The starting design is a 94-residue helical minibinder against the phage gp6-like head-tail connector protein.

Target sequence: MVVTLKEAKQYLRVDSSDEDESIVQFMCTAECLILDVSRRSAEELEAYEDIVRTAELYAIAYLYEHREEANHRAMTETLKYLLFSVRKEAF

Starting binder: SREEAREKLREIRENLDELAEKYDSRLEIIIALFKQATKGVRLIREIYPGGEGIEEARREADELARDIIRVFRKNGINSSREYLLNFLRDLLSQ

Structure prediction before any mutation:
């Protein structure tokens, strides 16, 4: 995937390293969500770098701000929308 | 204690299927299991502190990853096995 820890921290406006472990967790969670929603391999997603970066940063920020929530439907619905043109397959 | 950490890690690994059953969404399962993965690695660090038994610690992390991948596959989750393995190994090295 395309987002680094430095990029994620810049996007979140986080200066310290105190939350690095959690942010890495959110990065890896976001990457797995994108693979599942798009139904594409990591290799195939290389062709969609800009869209993937947008989706990944969105998911990371959402998880960062909503880490205690039991339901993440708003995020997952948005990911499906963002990745619609990338998703492998018809219907 | 190390003994308590071993018990907690075993509980995580044994309860992954039950945890996944609480959700009717693949995406919620992904979110929940990555939280458990992070907790599991923290417990592995408690079991093997200071880099002692690094080979054993890596083996434990690999086993945890395989359990999570099994649960993902059982639930139809399309994920990269390599990302999960690398995540747990990298987290263990911190």

Binder helix 2 makes most of the contacts. Its L27, I30, I31 and F34 cover a patch around target C28, T29, C32 and L33, flanked by polar links to target E21, D36 and H72. A loop and helix 4 add a second edge. Below, residues belong to the binder unless marked as the target's. All structures and binding outcomes here are computed predictions, not measurements.

## Trial 1

The edits are R26I, L27E and I31Y. R26 forms a salt bridge with target D36, while L27 and I31 lie against target L33 and its surroundings. The way I see it, the set is a large predicted loss for binding. The binder docks differently, with I26, E27 and Y31 meeting target E21, V24 and C28, respectively. The original patch probably accommodates a new charge and a bulky ring poorly.

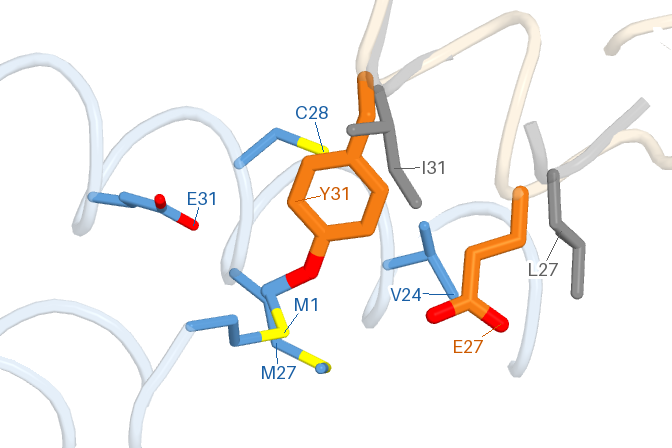
I31Y and L27E near target V24 and C28, with the old binder overlaid on the new pose (old side chains gray, new ones orange, target residues blue). These views use one predicted model apiece and draw its polar contacts as dashes; the text counts only contacts that most of the models share.

## Trial 2

R26V and I31M revisit two of those sites, and F34Q replaces the ring covering target C28, T29 and C32. The computed verdict is strongly destabilizing for binding. No reliable docking emerges, so blaming lost hydrophobic cover is only a guess.

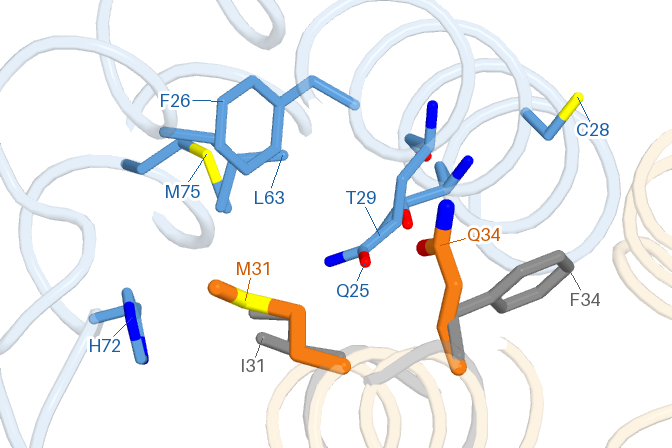
I31M and F34Q overlaid on the earlier pose, near target C28, T29 and L63.

## Trial 3

This trial combines E7R, away from the interface, with R26N and L27V. R26 pairs with target D36 but sits near target R39, and L27 touches target L33, D36, V37 and T76. The change seems to help predicted binding, and this becomes the incumbent. N26 hydrogen-bonds to target D36, V27 keeps target L33 and T76, and R7 makes no lasting contact. Asparagine plausibly holds the aspartate without the repulsion between arginines.

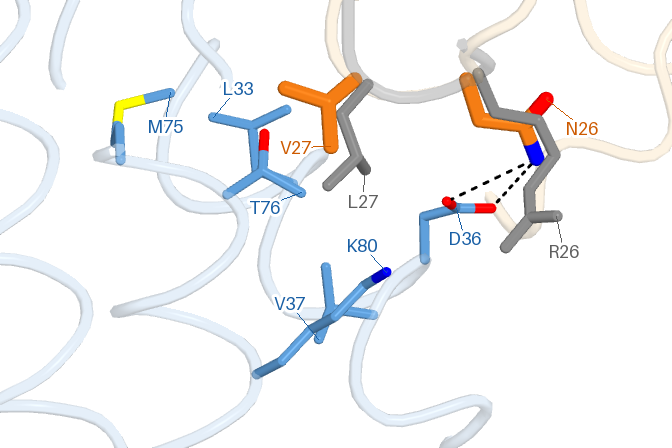
L27V and R26N beside target L33, D36 and T76.

## Trial 4

Next come E28Y, F72M and S80F. E28 hydrogen-bonds to both backbone and side chain of target H72, F72 rests on target C32, and S80 grazes target L35. Together they make the binder bind far worse in the prediction. Its placement is uncertain, though I suspect losing the glutamate's hydrogen bonds contributes.

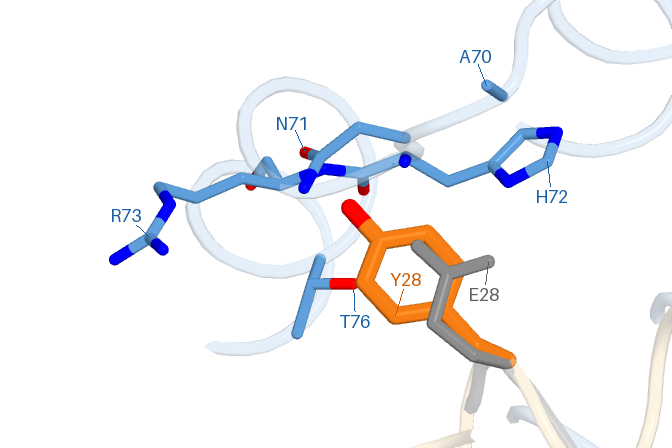
E28Y overlaid on the earlier pose, near target N71 and H72.

## Trial 5

R45N and L91R alter two contacts with target E21, one a salt bridge. N78V replaces a residue that hydrogen-bonds to the target backbone at L35 and R40. After these edits, expected affinity is about level with the incumbent, which stays. N45 lets go and R91 only brushes the surface, but V78 lies against target L35 and R39, and the G76 backbone bonds to target R39. Gains may offset losses here.

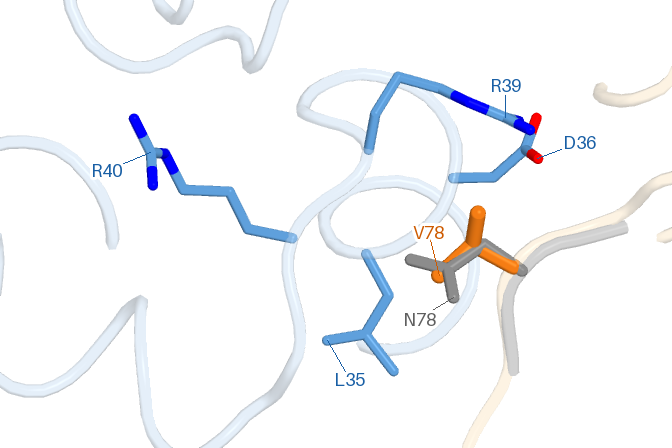
N78V among target L35, D36, R39 and R40.

## Trial 6

E28M, I31S and F87I arrive together. E28 bonds to target H72, I31 touches target L63 and H72, and F87 spans target V24, Q25 and C28. I read the prediction as a large loss for binding. M28 shifts to target A70, S31 scarcely reaches target T29, and I87 keeps only target C28. Shedding hydrogen bonds and packing at once likely explains it.

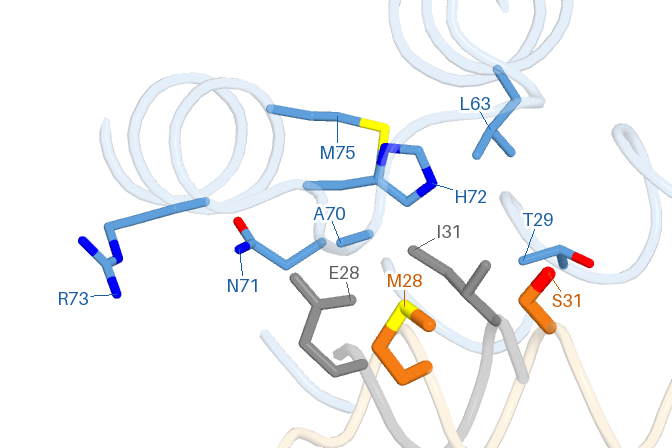
E28M and I31S near target T29, A70 and H72.

## Trial 7

F34E changes the ring on target C28, T29 and C32, while K35F replaces a lysine bonded to the backbone of target R67. The modelled verdict is destabilizing for binding. E34 loses target C32, and F35 merely skims target Q25. Partly burying a carboxylate is probably costly, and phenylalanine cannot supply lysine's hydrogen bond.

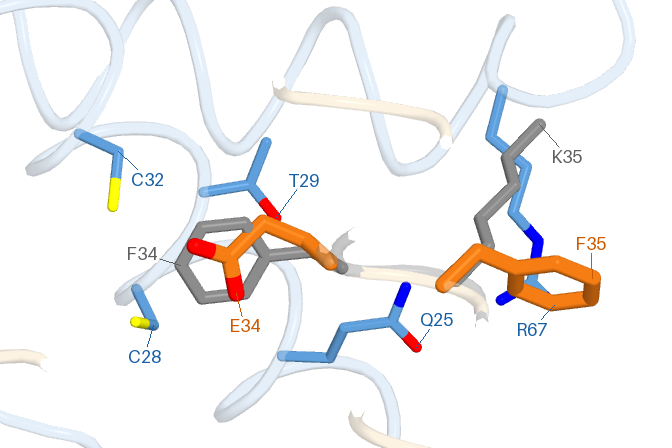
F34E and K35F near target Q25, C28, T29 and R67.

## Trial 8

I30L alters the residue nestled against target C32, L33 and D36, and K35Q alters the partner of target R67. The pair seems to hurt predicted binding badly. No trustworthy pose is available to explain why, although leucine's different branching may fit poorly.

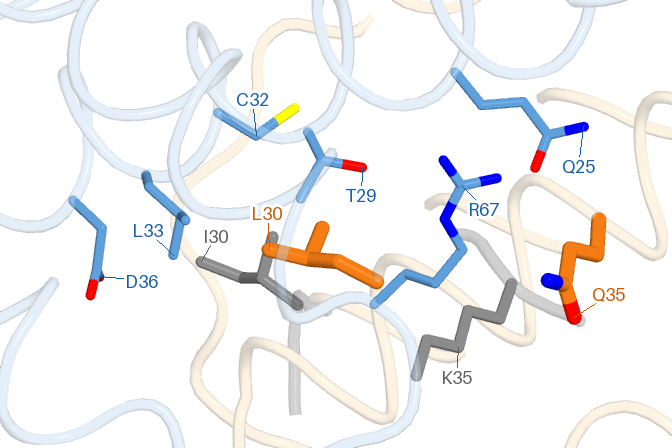
I30L and K35Q with target C32, L33, D36 and R67.

## Trial 9

F34K and F87T replace two rings that share target C28. They make the binder bind much worse, as modelled, with no dependable pose. My inference is that too little nonpolar surface remains to cover this target helix.

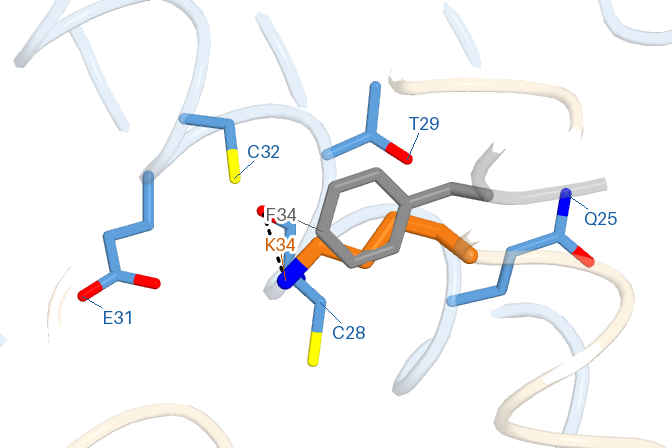
F34K with target C28, T29 and C32.

## Trial 10

I77V trims a loop residue touching target D36. Y83M replaces a tyrosine that contacts target M1 and hydrogen-bonds to target E31. After both edits, the binder shows a predicted gain in affinity and becomes the incumbent. V77 keeps its contact, M83 lies against target E31 and L35, and L91 and Q94 now reach target V24. Flexible methionine may let helix 4 settle closer.

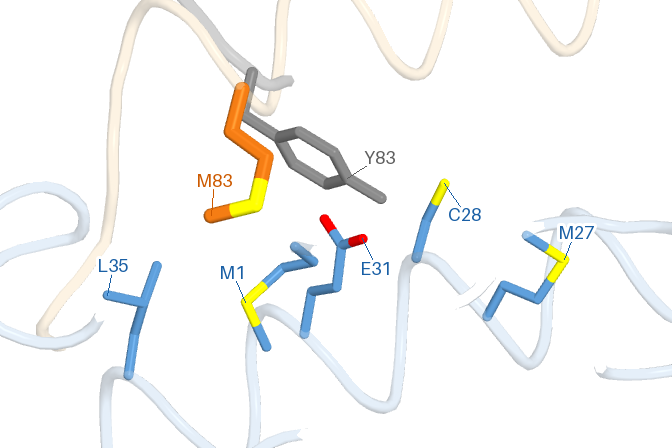
Y83M near target M1, E31 and L35.

## Trial 11

I30L returns at the contact with target C32, L33 and D36, now with L91T, where leucine touches target E21 and V24. As I see it, this is a heavy loss for computed binding. The docking is again unresolved. Two losses sharing I30L cast suspicion on it, but neither isolates it.

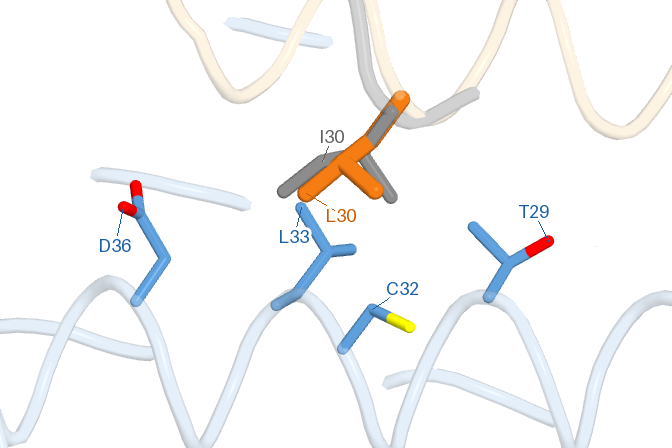
I30L with target C32, L33 and D36.

## Trial 12

E28D shortens the acid bonded to target H72, and K35F again replaces the lysine bonded to target R67. The predicted verdict is destabilizing for binding. D28 hardly reaches the histidine, and F35 leans on target R67 without a hydrogen bond. Since the charge at position 28 is unchanged, reach appears to matter.

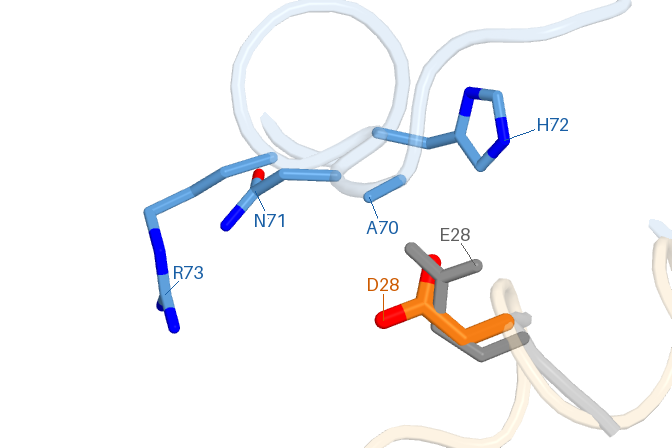
E28D beside target N71 and H72.

## Trial 13

F34T replaces the ring over target C28, T29 and C32, and V77N changes the loop contact with target D36. The change seems to hurt a great deal in the prediction. T34 hydrogen-bonds to target T29 and N77 to the backbone of target L35, but N78 loses its own bond there. The new bonds probably cannot repay position 34 leaving both cysteines.

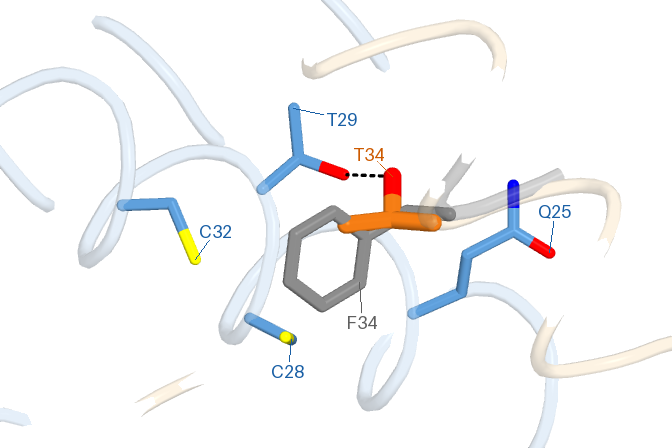
F34T near target C28, T29 and C32.

## Trial 14

I31Q changes the contact with target L63 and H72, while G76W enlarges a glycine grazing target D36 and R39. These edits are predicted to make the binder bind far worse. Without a credible pose, either a polar group in the patch or a crowded loop could be responsible.

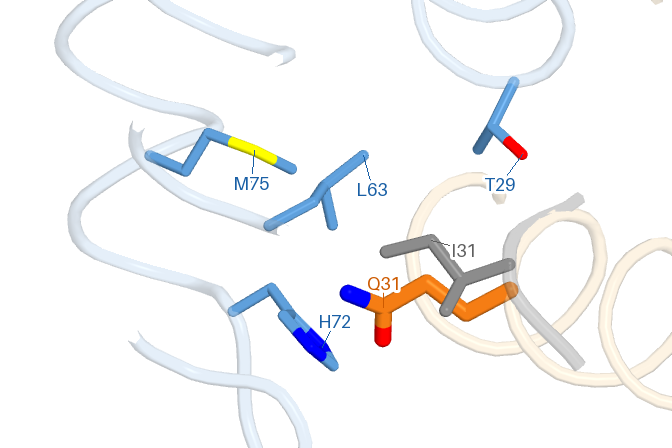
I31Q overlaid on the earlier pose, near target L63 and H72.

## Trial 15

The edits are K35Y, M83R and L91P. K35 bonds to target R67, M83 touches target E31 and L35, and L91 touches target E21 and V24. Afterward, expected affinity falls below the incumbent's. R83 gains a salt bridge to target E31, but Y35 makes only glancing contact, P91 loses target V24, and E28 and T38 each drop a hydrogen bond. Proline may also distort helix 4.

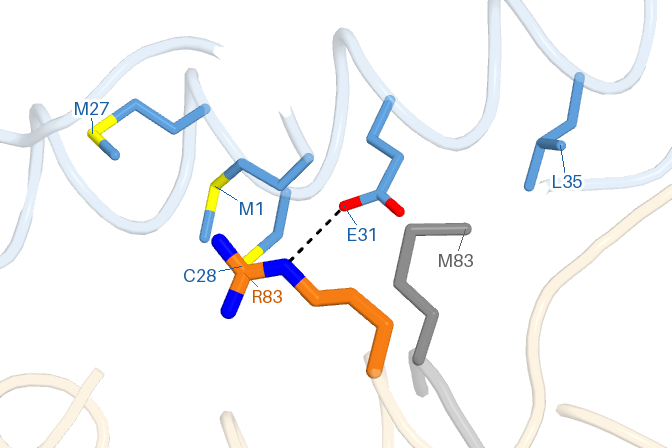
M83R near target C28, E31 and L35.

## Trial 16

E52R changes a loop residue outside the interface, and M83I changes the contact with target E31 and L35. To me, the prediction is a non-event for binding, and the incumbent stays. R52 remains unengaged and I83 keeps both partners, though a few contacts elsewhere slip. Position 83 apparently accepts more than one nonpolar shape.

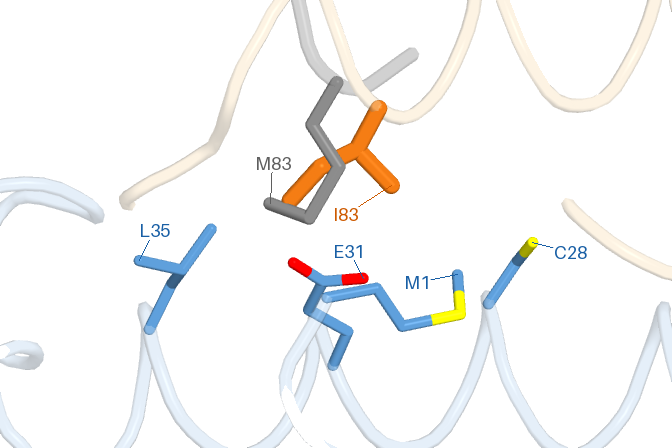
M83I beside target E31 and L35.

## Trial 17

F34V shrinks the residue on target C28, T29 and C32, and Q94R changes the terminal residue touching target E21 and V24. The pair seems to help modelled binding and is carried forward. V34 retains only target C28, R94 retains only target V24, and I31 leaves target L63, so the contacts do not explain the gain. Valine does keep the site nonpolar, and arginine may suit the acidic surroundings.

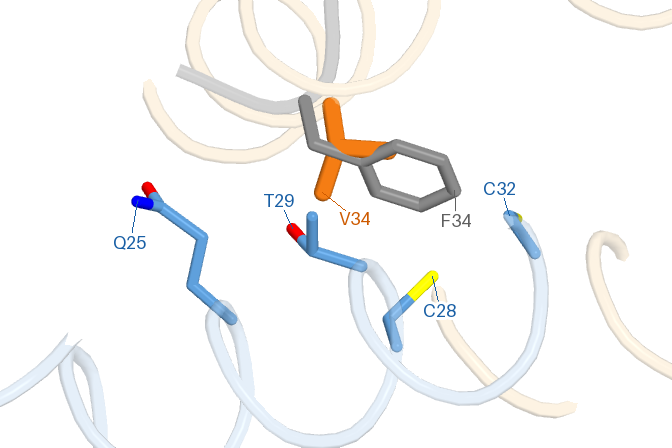
F34V near target C28, T29 and C32.

## The resulting design

The best design comes from trial 17 and carries E7R, R26N, L27V, F34V, I77V, Y83M and Q94R. It is predicted to bind far better than the start, with a confidently modelled interface.

Final binder: SREEARRKLREIRENLDELAEKYDSNVEIIIALVKQATKGVRLIREIYPGGEGIEEARREADELARDIIRVFRKNGVNSSREMLLNFLRDLLSR

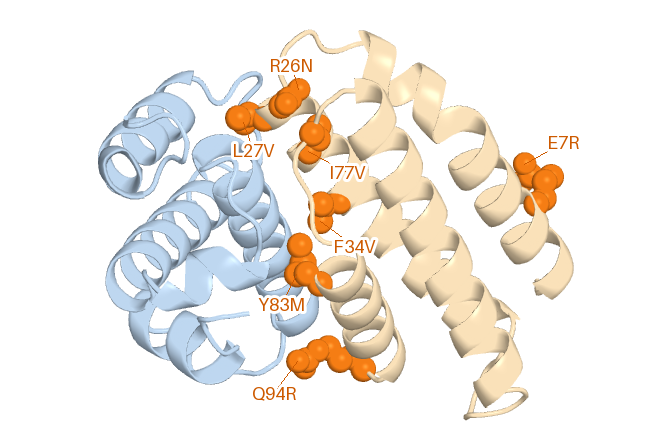
The whole final complex, with the target pale blue, the binder pale orange and side chains that differ from the start as orange spheres.

Because edits always come in groups, preferences at single positions are inferences. The predictions favor a nonpolar stripe on helix 2: valine at 27 and 34 and isoleucine at 30 and 31, facing target C28, C32, L33 and H72. Around it they favor polar residues with suitable reach, namely N26 for target D36, E28 for target H72, T38 for target Q25 and R42 for target E21. The second edge does well with V77, F87, and methionine or isoleucine at 83, while positions 45, 78 and 91 show some tolerance.

The predictions disfavor variants with polar or charged residues at 34, glutamate at 27, leucine at 30, or any tested replacement of E28, I31 or F87. K35 is also worth keeping, since every variant that changes it fares worse, even though its bond to target R67 is not among the final contacts.